Fitting a nanobody to a Prevotella winged helix-turn-helix domain

This site on a Prevotella winged helix-turn-helix domain mixes exposed aromatic rings, shallow glycine patches and charges of both signs. A binder has to cover the greasy parts while giving the neighbouring polar groups suitable partners.

Target: MVEKKNVTKTTTKRTATKKACVKKAPVKVDLSSENVGFKAGDVYNALVAENRGLAVSEIAKTANISIEEAYLGIGWLLKEGKINSEDEKLVLA

Starting nanobody: QVQLQESGGGLVQAGGSLRLSCAASGSFSRIYRMGWYRQAPGKQRELVAAINYRGIIEYANSVKGRFTISRDNAANTVYLQMNSLKPEDTAVYYCNVQVIFDDRTLDDYWGQGTQVTVSS

A model of the two together, with the target as the first chain:
Amino acid sequence: MVEKKNVTKTTTKRTATKKACVKKAPVKVDLSSENVGFKAGDVYNALVAENRGLAVSEIAKTANISIEEAYLGIGWLLKEGKINSEDEKLVLA
Amino acid sequence: QVQLQESGGGLVQAGGSLRLSCAASGSFSRIYRMGWYRQAPGKQRELVAAINYRGIIEYANSVKGRFTISRDNAANTVYLQMNSLKPEDTAVYYCNVQVIFDDRTLDDYWGQGTQVTVSS
């Protein structure tokens, strides 16, 4: 038996779903000193609000900023001397 | 330095309205947060309302639904519209501004205060 096909119409094929996450487009972080200063403010207020040492991930969540932004603010505050690093957490100085 | 110009206080009957304003000027890179605190005789100063650089607003529970904070970023000015005033709102209202300099984060500046008196 010879199988006949007219015209291939299907151009899209759904594959088995990948279990990996779907990557979003990269979010560019504003590296201006102005924005870094704002993120330092966000980090400082998160530490004040929780009044305990926070890991970087906890700071980012509390302040509702990205991990990248939290690191920028942390670097500023460490240089300024308003916070210290203790056991992989940040604490108010 | 930072200077704050407050206006808008006064005497009003219960149920009335007032609008406070506070303009910030001086040498600073950016304003992080602006807002209003109040202090009644014999009480501690308390937050009334504030708005930060992202537009996130805080209100004291006692003023929610009656007071509205807003800002004009171009004029570095914050406003507090106070409606449905009660005698319990009687206090000195202080403008507070948190600023960022090139080498310092979150310096606080305070106005001299404006009296708000709400009569029964």

All structures and binding effects here come from computational prediction, with nothing measured. Numbering runs sequentially along each chain, without an antibody scheme. Every swap is in the nanobody, and each mutant is built on the running best and compared with it.

1. p.Arg30Ser and p.Leu106Phe. Arg30 in CDR1 salt-bridges target Glu34 and rests on Phe38, while Leu106 in CDR3 covers target Gly41 and Tyr44. The mutant is a better predicted binder and becomes the running best. Ser30 retains only the Phe38 contact. Phe106 keeps leucine's partners and adds backbone hydrogen bonds to target Glu80 and Lys82. A flat ring plausibly suits the glycine patch, though either swap could be responsible.

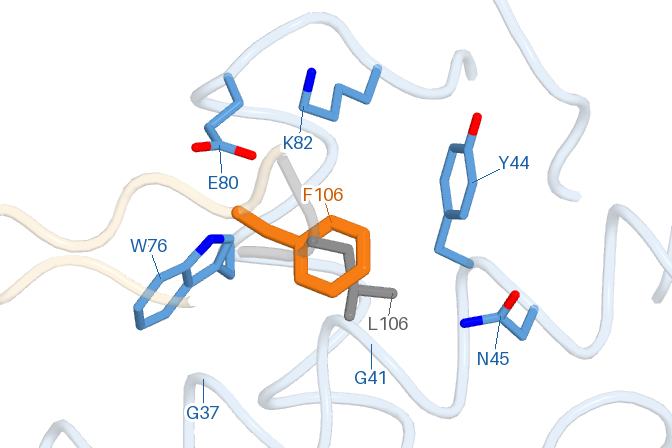
p.Leu106Phe near target Gly41, Tyr44, Glu80 and Lys82, with the old binder overlaid on the new pose (old side chain gray, new orange, target blue). Here and below, any dashes link polar atoms that lie close in one sampled model; only those that persist from model to model count as bonds in the text.

2. p.Ser29Lys and p.Ser30Lys, both in CDR1. Ser29 has no lasting contact, and Ser30 touches target Phe38. This pair is inferior by the score. Lys30 lies against target Glu34 and Phe38, and Lys29 grazes Glu34, but neither forms a salt bridge. Phe106 also loses its bond to target Glu80, so the added charge seems to buy little.

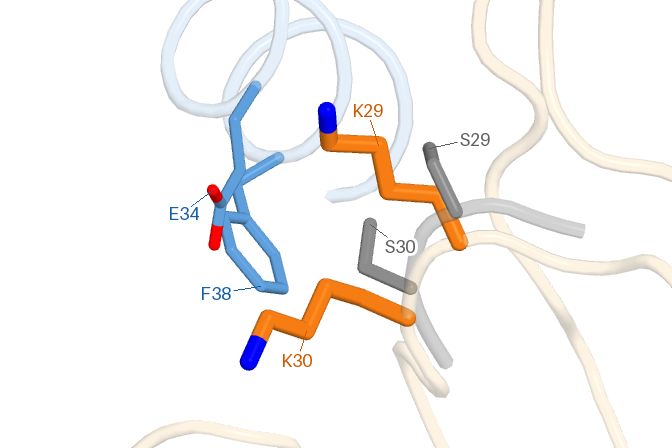
p.Ser29Lys and p.Ser30Lys beside target Glu34 and Phe38.

3. p.Ile31Gln and p.Arg104Lys. Ile31 in CDR1 brushes target Phe38, while Arg104 in CDR3 leans on target Trp76 and hydrogen-bonds to it through the backbone. The result is a far poorer predicted binder, with no reliable pose. The modest original contacts do not explain so large a drop.

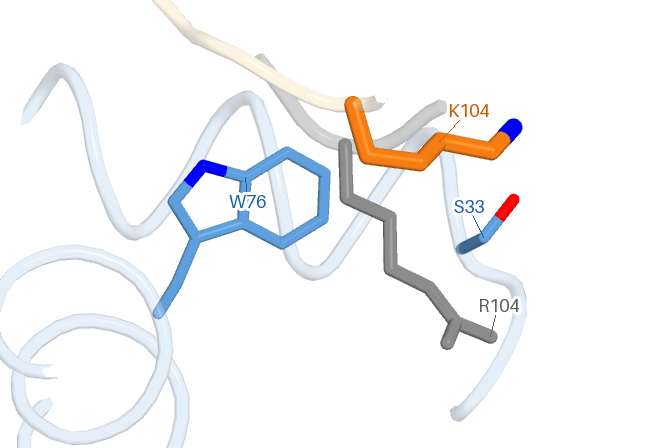
p.Arg104Lys near target Ser33 and Trp76.

4. p.Tyr53Arg and p.Phe101Tyr. Tyr53 in CDR2 packs against target Phe38 and Asp42 and hydrogen-bonds to Lys39 and Asp42. Phe101 in CDR3 has no regular partner. By the score, the mutant is far inferior, and its placement is uncertain. Trading a ring for a positive charge near target Lys39 is one plausible cause.

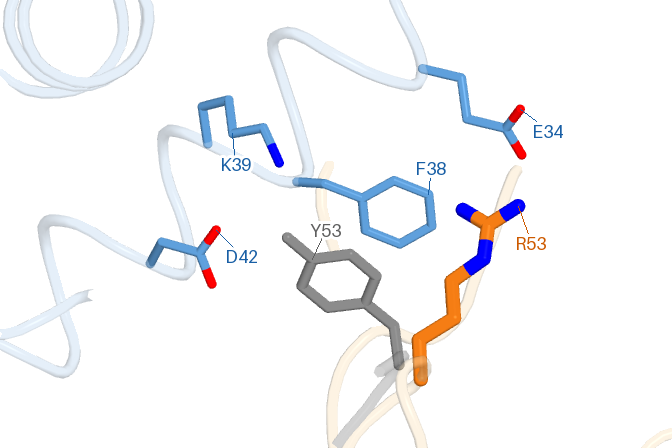
p.Tyr53Arg overlaid on the earlier pose, with target Phe38, Lys39 and Asp42.

5. p.Ser30Tyr and p.Arg54Trp. Ser30 sits on target Phe38. Arg54 in CDR2 salt-bridges target Asp42 and hydrogen-bonds to the backbone of Ala63 and Asn64. A much poorer predicted binder results, without a trustworthy pose. Tryptophan cannot replace arginine's charge pairing, although bulk at position 30 may also hurt.

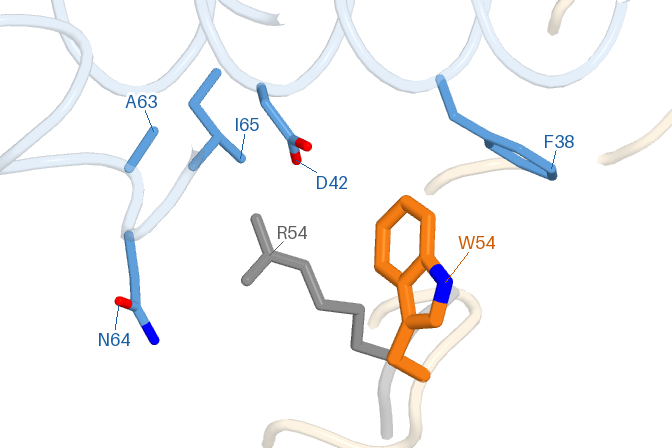
p.Arg54Trp overlaid on the earlier pose, with target Asp42, Ala63 and Asn64.

6. p.Tyr53Arg and p.Arg54Thr. These replace the CDR2 ring on target Phe38 and the salt bridge to target Asp42. The mutant is far inferior by the score and has no dependable pose. Moving the arginine one position along apparently cannot reproduce the original arrangement.

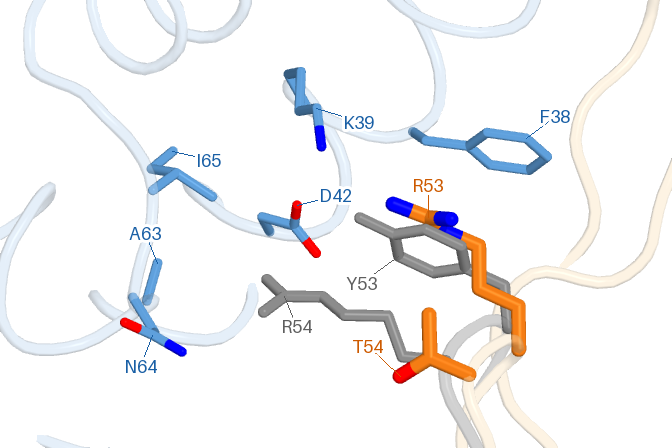
p.Tyr53Arg and p.Arg54Thr near target Phe38, Lys39 and Asp42.

7. p.Arg104Gly and p.Asp108Glu, both in CDR3. Arg104 meets target Trp76 with side chain and backbone, whereas Asp108 holds nothing consistently. This mutant is a far better predicted binder and takes over as the running best. Gly104 preserves the backbone bond, while Glu108, one methylene longer than aspartate, packs against target Tyr44 and hydrogen-bonds to it. Phe106 also reaches target Ala40. Extra reach and a more pliable loop may both contribute.

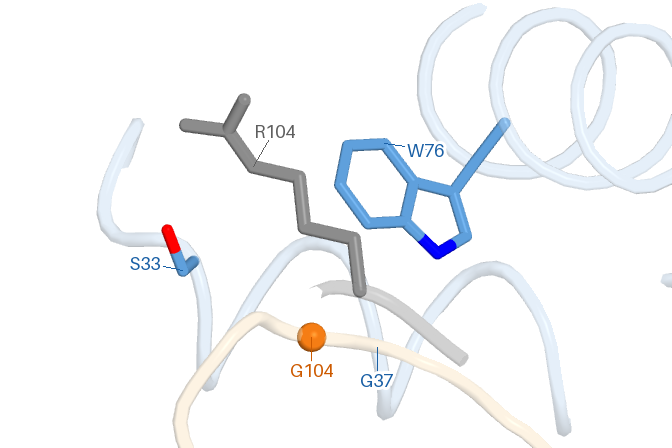
p.Arg104Gly beside target Ser33, Gly37 and Trp76.

8. p.Tyr32Leu and p.Gln98Leu. Tyr32 in CDR1 spans target Phe38, Gly41 and Asp42, hydrogen-bonding to Asp42's side chain and backbone. Gln98 in CDR3 bonds to target Asn45. The pair is far inferior by the score, and no convincing pose emerges. Leucine side chains cannot hydrogen-bond, which probably leaves this polar patch unsatisfied.

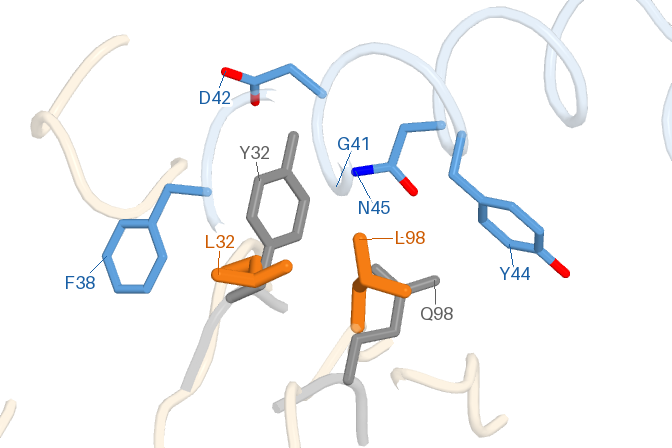
p.Tyr32Leu and p.Gln98Leu near target Phe38, Asp42 and Asn45.

9. p.Ser30Tyr and p.Gly104Val. Ser30 contacts target Phe38, and Gly104 bonds to target Trp76. Together the swaps give a much poorer predicted binder. Tyr30 adds a hydrogen bond to target Glu34, and Val104 presses on target Ser33, Val36 and Trp76. However, Asp107's salt bridge to target Lys82 disappears, as does Glu108's packing on Tyr44. The new bulk may displace CDR3.

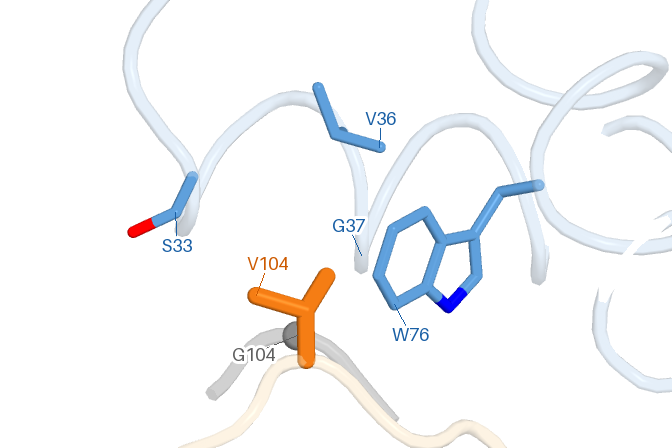
p.Gly104Val among target Ser33, Val36 and Trp76.

10. p.Asp103Phe and p.Phe106Tyr. Asp103 in CDR3 skims target Ser33 and Trp76. Phe106 covers target Ala40, Gly41 and Tyr44, with backbone bonds to Glu80 and Lys82. By the score, this is far inferior. Phe103 finds no partner, Tyr106 keeps only Tyr44, and both Asp107 and Glu108 lose their hold. Either the added hydroxyl or the lost aspartate could unsettle the loop.

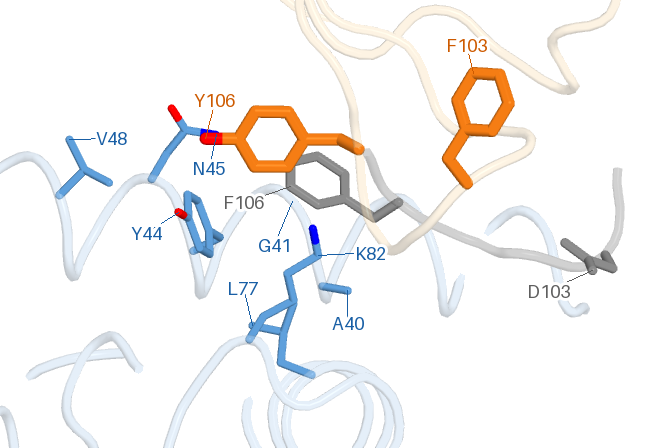
p.Asp103Phe and p.Phe106Tyr, with target Ala40, Gly41, Tyr44 and Lys82.

11. p.Ile100Leu and p.Glu108Asp. Ile100 in CDR3 rests on target Gly37 and Phe38, and Glu108 engages target Tyr44. The mutant is a far poorer predicted binder. Leu100 retains isoleucine's partners, but Asp108 no longer holds Tyr44. That suggests glutamate's length matters, though the leucine may share the blame.

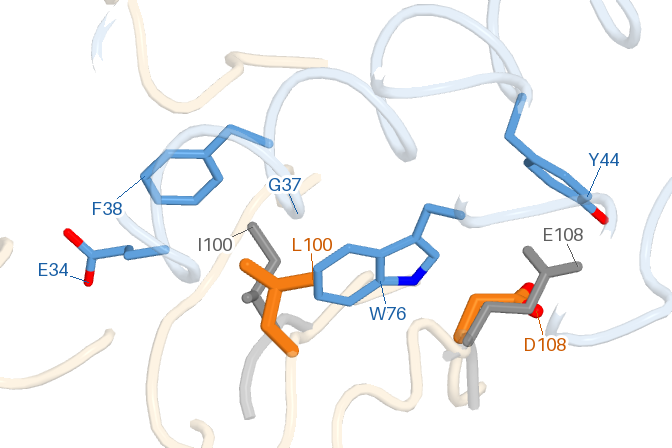
p.Ile100Leu and p.Glu108Asp with target Gly37, Phe38 and Tyr44.

12. p.Tyr53Arg and p.Asp103Phe. Tyr53 touches target Phe38 and bonds to Lys39 and Asp42, while Asp103 lightly meets target Ser33 and Trp76. This combination proves far inferior by the score. Arg53 stays on Phe38 but exchanges the hydrogen bonds for a salt bridge to target Glu34, and Phe103 is unpartnered. The new bridge evidently cannot offset what is lost.

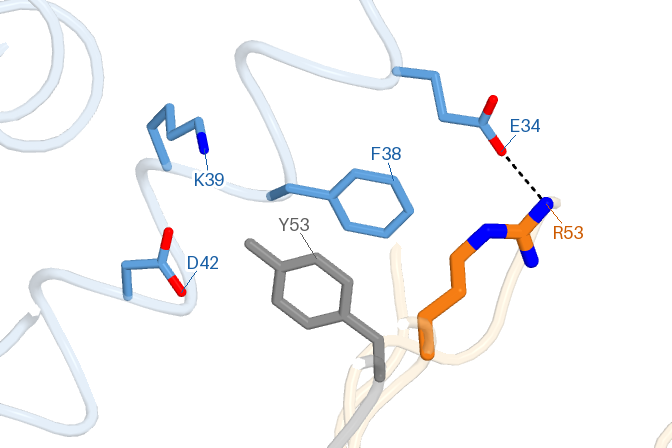
p.Tyr53Arg among target Glu34, Phe38, Lys39 and Asp42.

13. p.Glu58Asn and p.Ile100Val. Glu58 in CDR2 makes no persistent contact, and Ile100 lies over target Gly37 and Phe38. The mutant is superior by the score and is the new running best. Val100 keeps both partners and Asn58 has none, so contacts do not explain the gain. A trimmer fit or one less negative charge might.

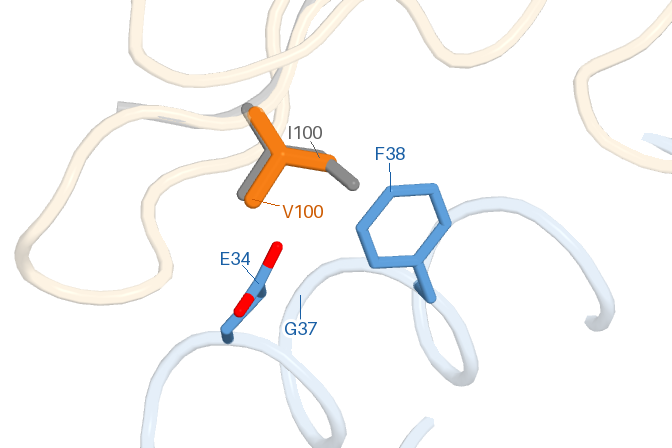
p.Ile100Val beside target Gly37 and Phe38.

14. p.Val100Leu and p.Asp102Tyr, both in CDR3. Val100 covers target Gly37 and Phe38, and Asp102 grazes target Ser33. Out comes a much poorer predicted binder. Leu100 extends to target Glu34 and Tyr102 finds no steady partner, while Phe106 leaves Ala40 and Asp107 leaves Lys82. Both Leu100 mutants lose that Ala40 contact, hinting that β-branching at 100 seats the loop better.

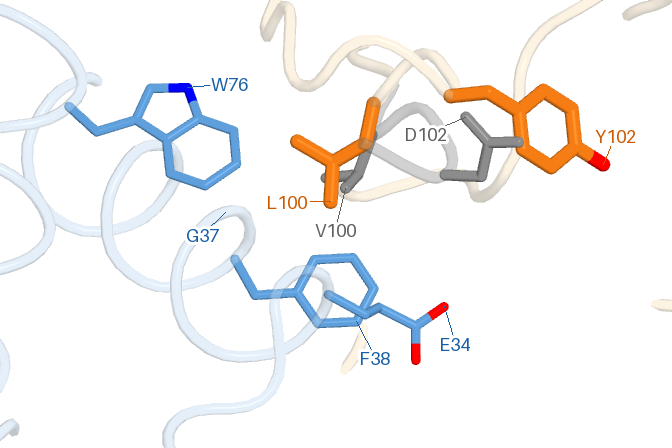
p.Val100Leu and p.Asp102Tyr, with target Glu34, Gly37 and Phe38.

15. p.Gly104His and p.Phe106Tyr. Gly104 bonds to target Trp76, and Phe106 lies across target Ala40, Gly41 and Tyr44. The mutant is far inferior by the score. His104 adds packing on target Ser33 and Trp76. Tyr106 gives up Ala40 but touches Trp76 and hydrogen-bonds to target Asn45. With Val100 also slipping off Phe38, the larger residues may be shifting CDR3.

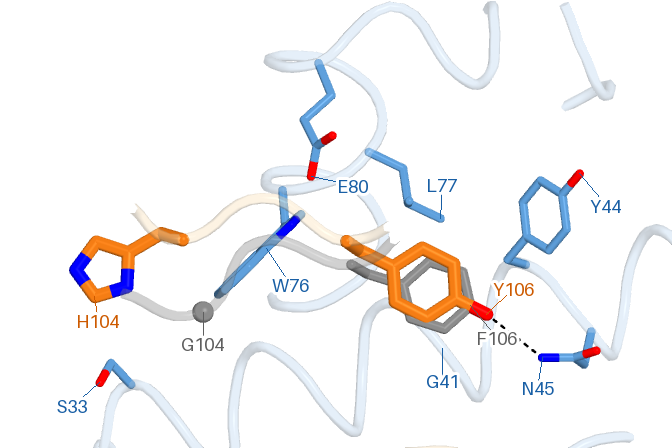
p.Gly104His and p.Phe106Tyr near target Ser33, Tyr44, Asn45 and Trp76.

16. p.Arg33His and p.Asp103His. The nanobody's Arg33 in CDR1 only brushes target Asn45, and Asp103 is similarly peripheral at target Ser33 and Trp76. This is a far poorer predicted binder. His33 still brushes Asn45, His103 has no stable contact, and Tyr32 loses its bond to the backbone of target Asp42. The original charges may support the loops indirectly.

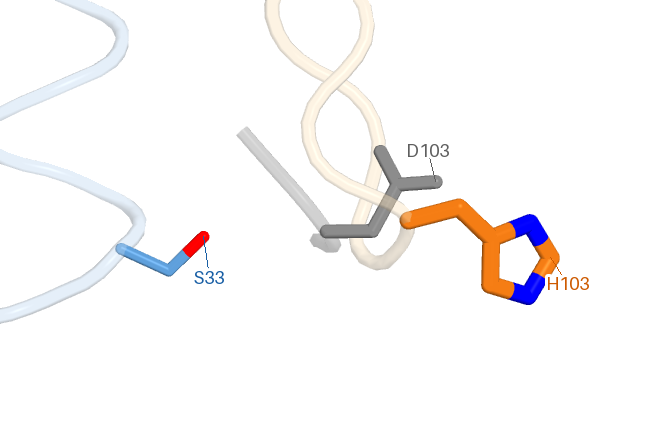
p.Asp103His near target Ser33.

17. p.Arg54Tyr and p.Phe106Met. Arg54 pairs with target Asp42 despite sitting near positive Lys39, and Phe106 covers target Ala40, Gly41 and Tyr44. By the score the mutant is far inferior, with no credible pose. Relieving the repulsion presumably cannot pay for losing both a salt bridge and a rigid ring.

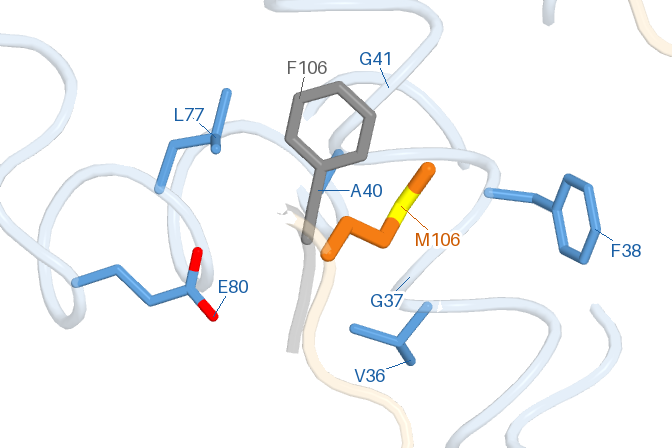
p.Phe106Met overlaid on the earlier pose, with target Ala40, Gly41 and Leu77.

18. p.Tyr53Arg and p.Asp103Tyr. In the running best, Tyr53 simply packs against target Phe38, and Asp103 skirts target Ser33 and Trp76. The swaps yield a much poorer predicted binder. Arg53 still touches Phe38 and Tyr103 engages nothing steadily, so the contacts barely account for the drop.

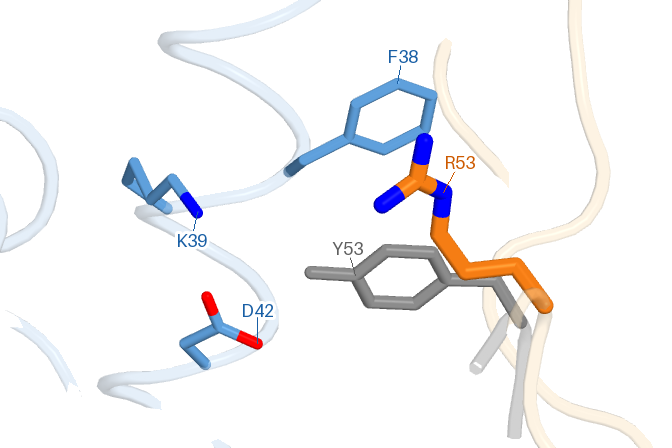
p.Tyr53Arg near target Phe38, Lys39 and Asp42.

19. p.Ser30Gly and p.Gly104Thr. Ser30 now hydrogen-bonds to target Glu34 as well as touching Phe38, and Gly104 bonds to target Trp76. The mutant is inferior by the score. Gly30 hardly reaches either partner. Thr104 keeps the backbone bond and adds packing on Trp76, but Glu108 loses its bond to target Tyr44 and Phe106 leaves Ala40. Both the missing hydroxyl and the extra bulk could contribute.

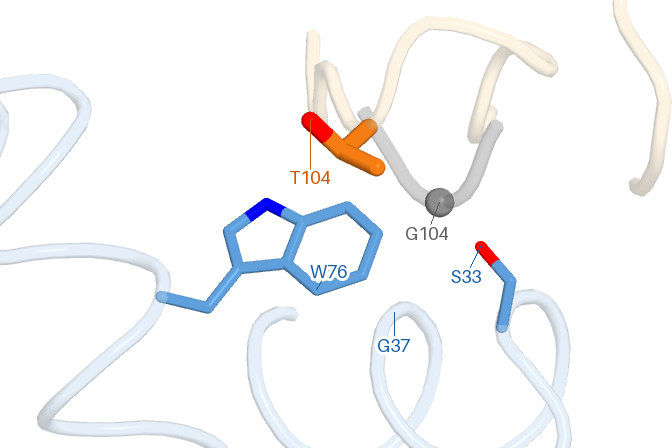
p.Gly104Thr beside target Ser33, Gly37 and Trp76.

The overall best is mutant 13, which carries p.Arg30Ser, p.Glu58Asn, p.Ile100Val, p.Arg104Gly, p.Leu106Phe and p.Asp108Glu. It is a far better predicted binder than the starting nanobody, and its interface is confidently modelled.

Final nanobody: QVQLQESGGGLVQAGGSLRLSCAASGSFSSIYRMGWYRQAPGKQRELVAAINYRGIINYANSVKGRFTISRDNAANTVYLQMNSLKPEDTAVYYCNVQVVFDDGTFDEYWGQGTQVTVSS

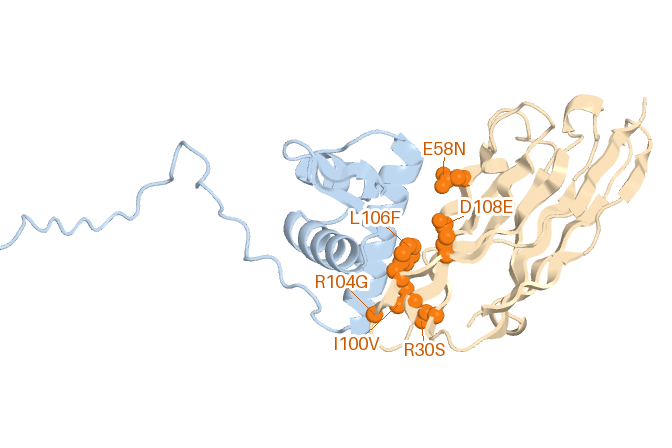
The whole final complex, with the target pale blue, the nanobody pale orange and side chains that differ from the start as orange spheres.

Since the swaps come in pairs, individual preferences remain inferences. On the target helix running from Glu34 to Asn45, the predictions favor compact nonpolar cover for the glycines: Val100 over Gly37 and Phe38, and Phe106 over Ala40, Gly41 and Tyr44. Around target Phe38 they favor a small hydroxyl at nanobody position 30 and tyrosines at 32 and 53. The target's polar groups want matching partners: Tyr32 and Arg54 for Asp42, Gln98 for Asn45, Asp107 for Lys82, and the longer acid Glu108 for Tyr44. Nanobody Gly104 and Phe106 supply backbone bonds to target Trp76, Glu80 and Lys82.

The predictions argue against mutants that add bulk at nanobody positions 30 or 104, put arginine at 53, remove Arg54, use leucine at 100 or tyrosine at 106, or replace Asp102 or Asp103 with rings. Extra local contacts are a poor trade when CDR3 loses its hold elsewhere.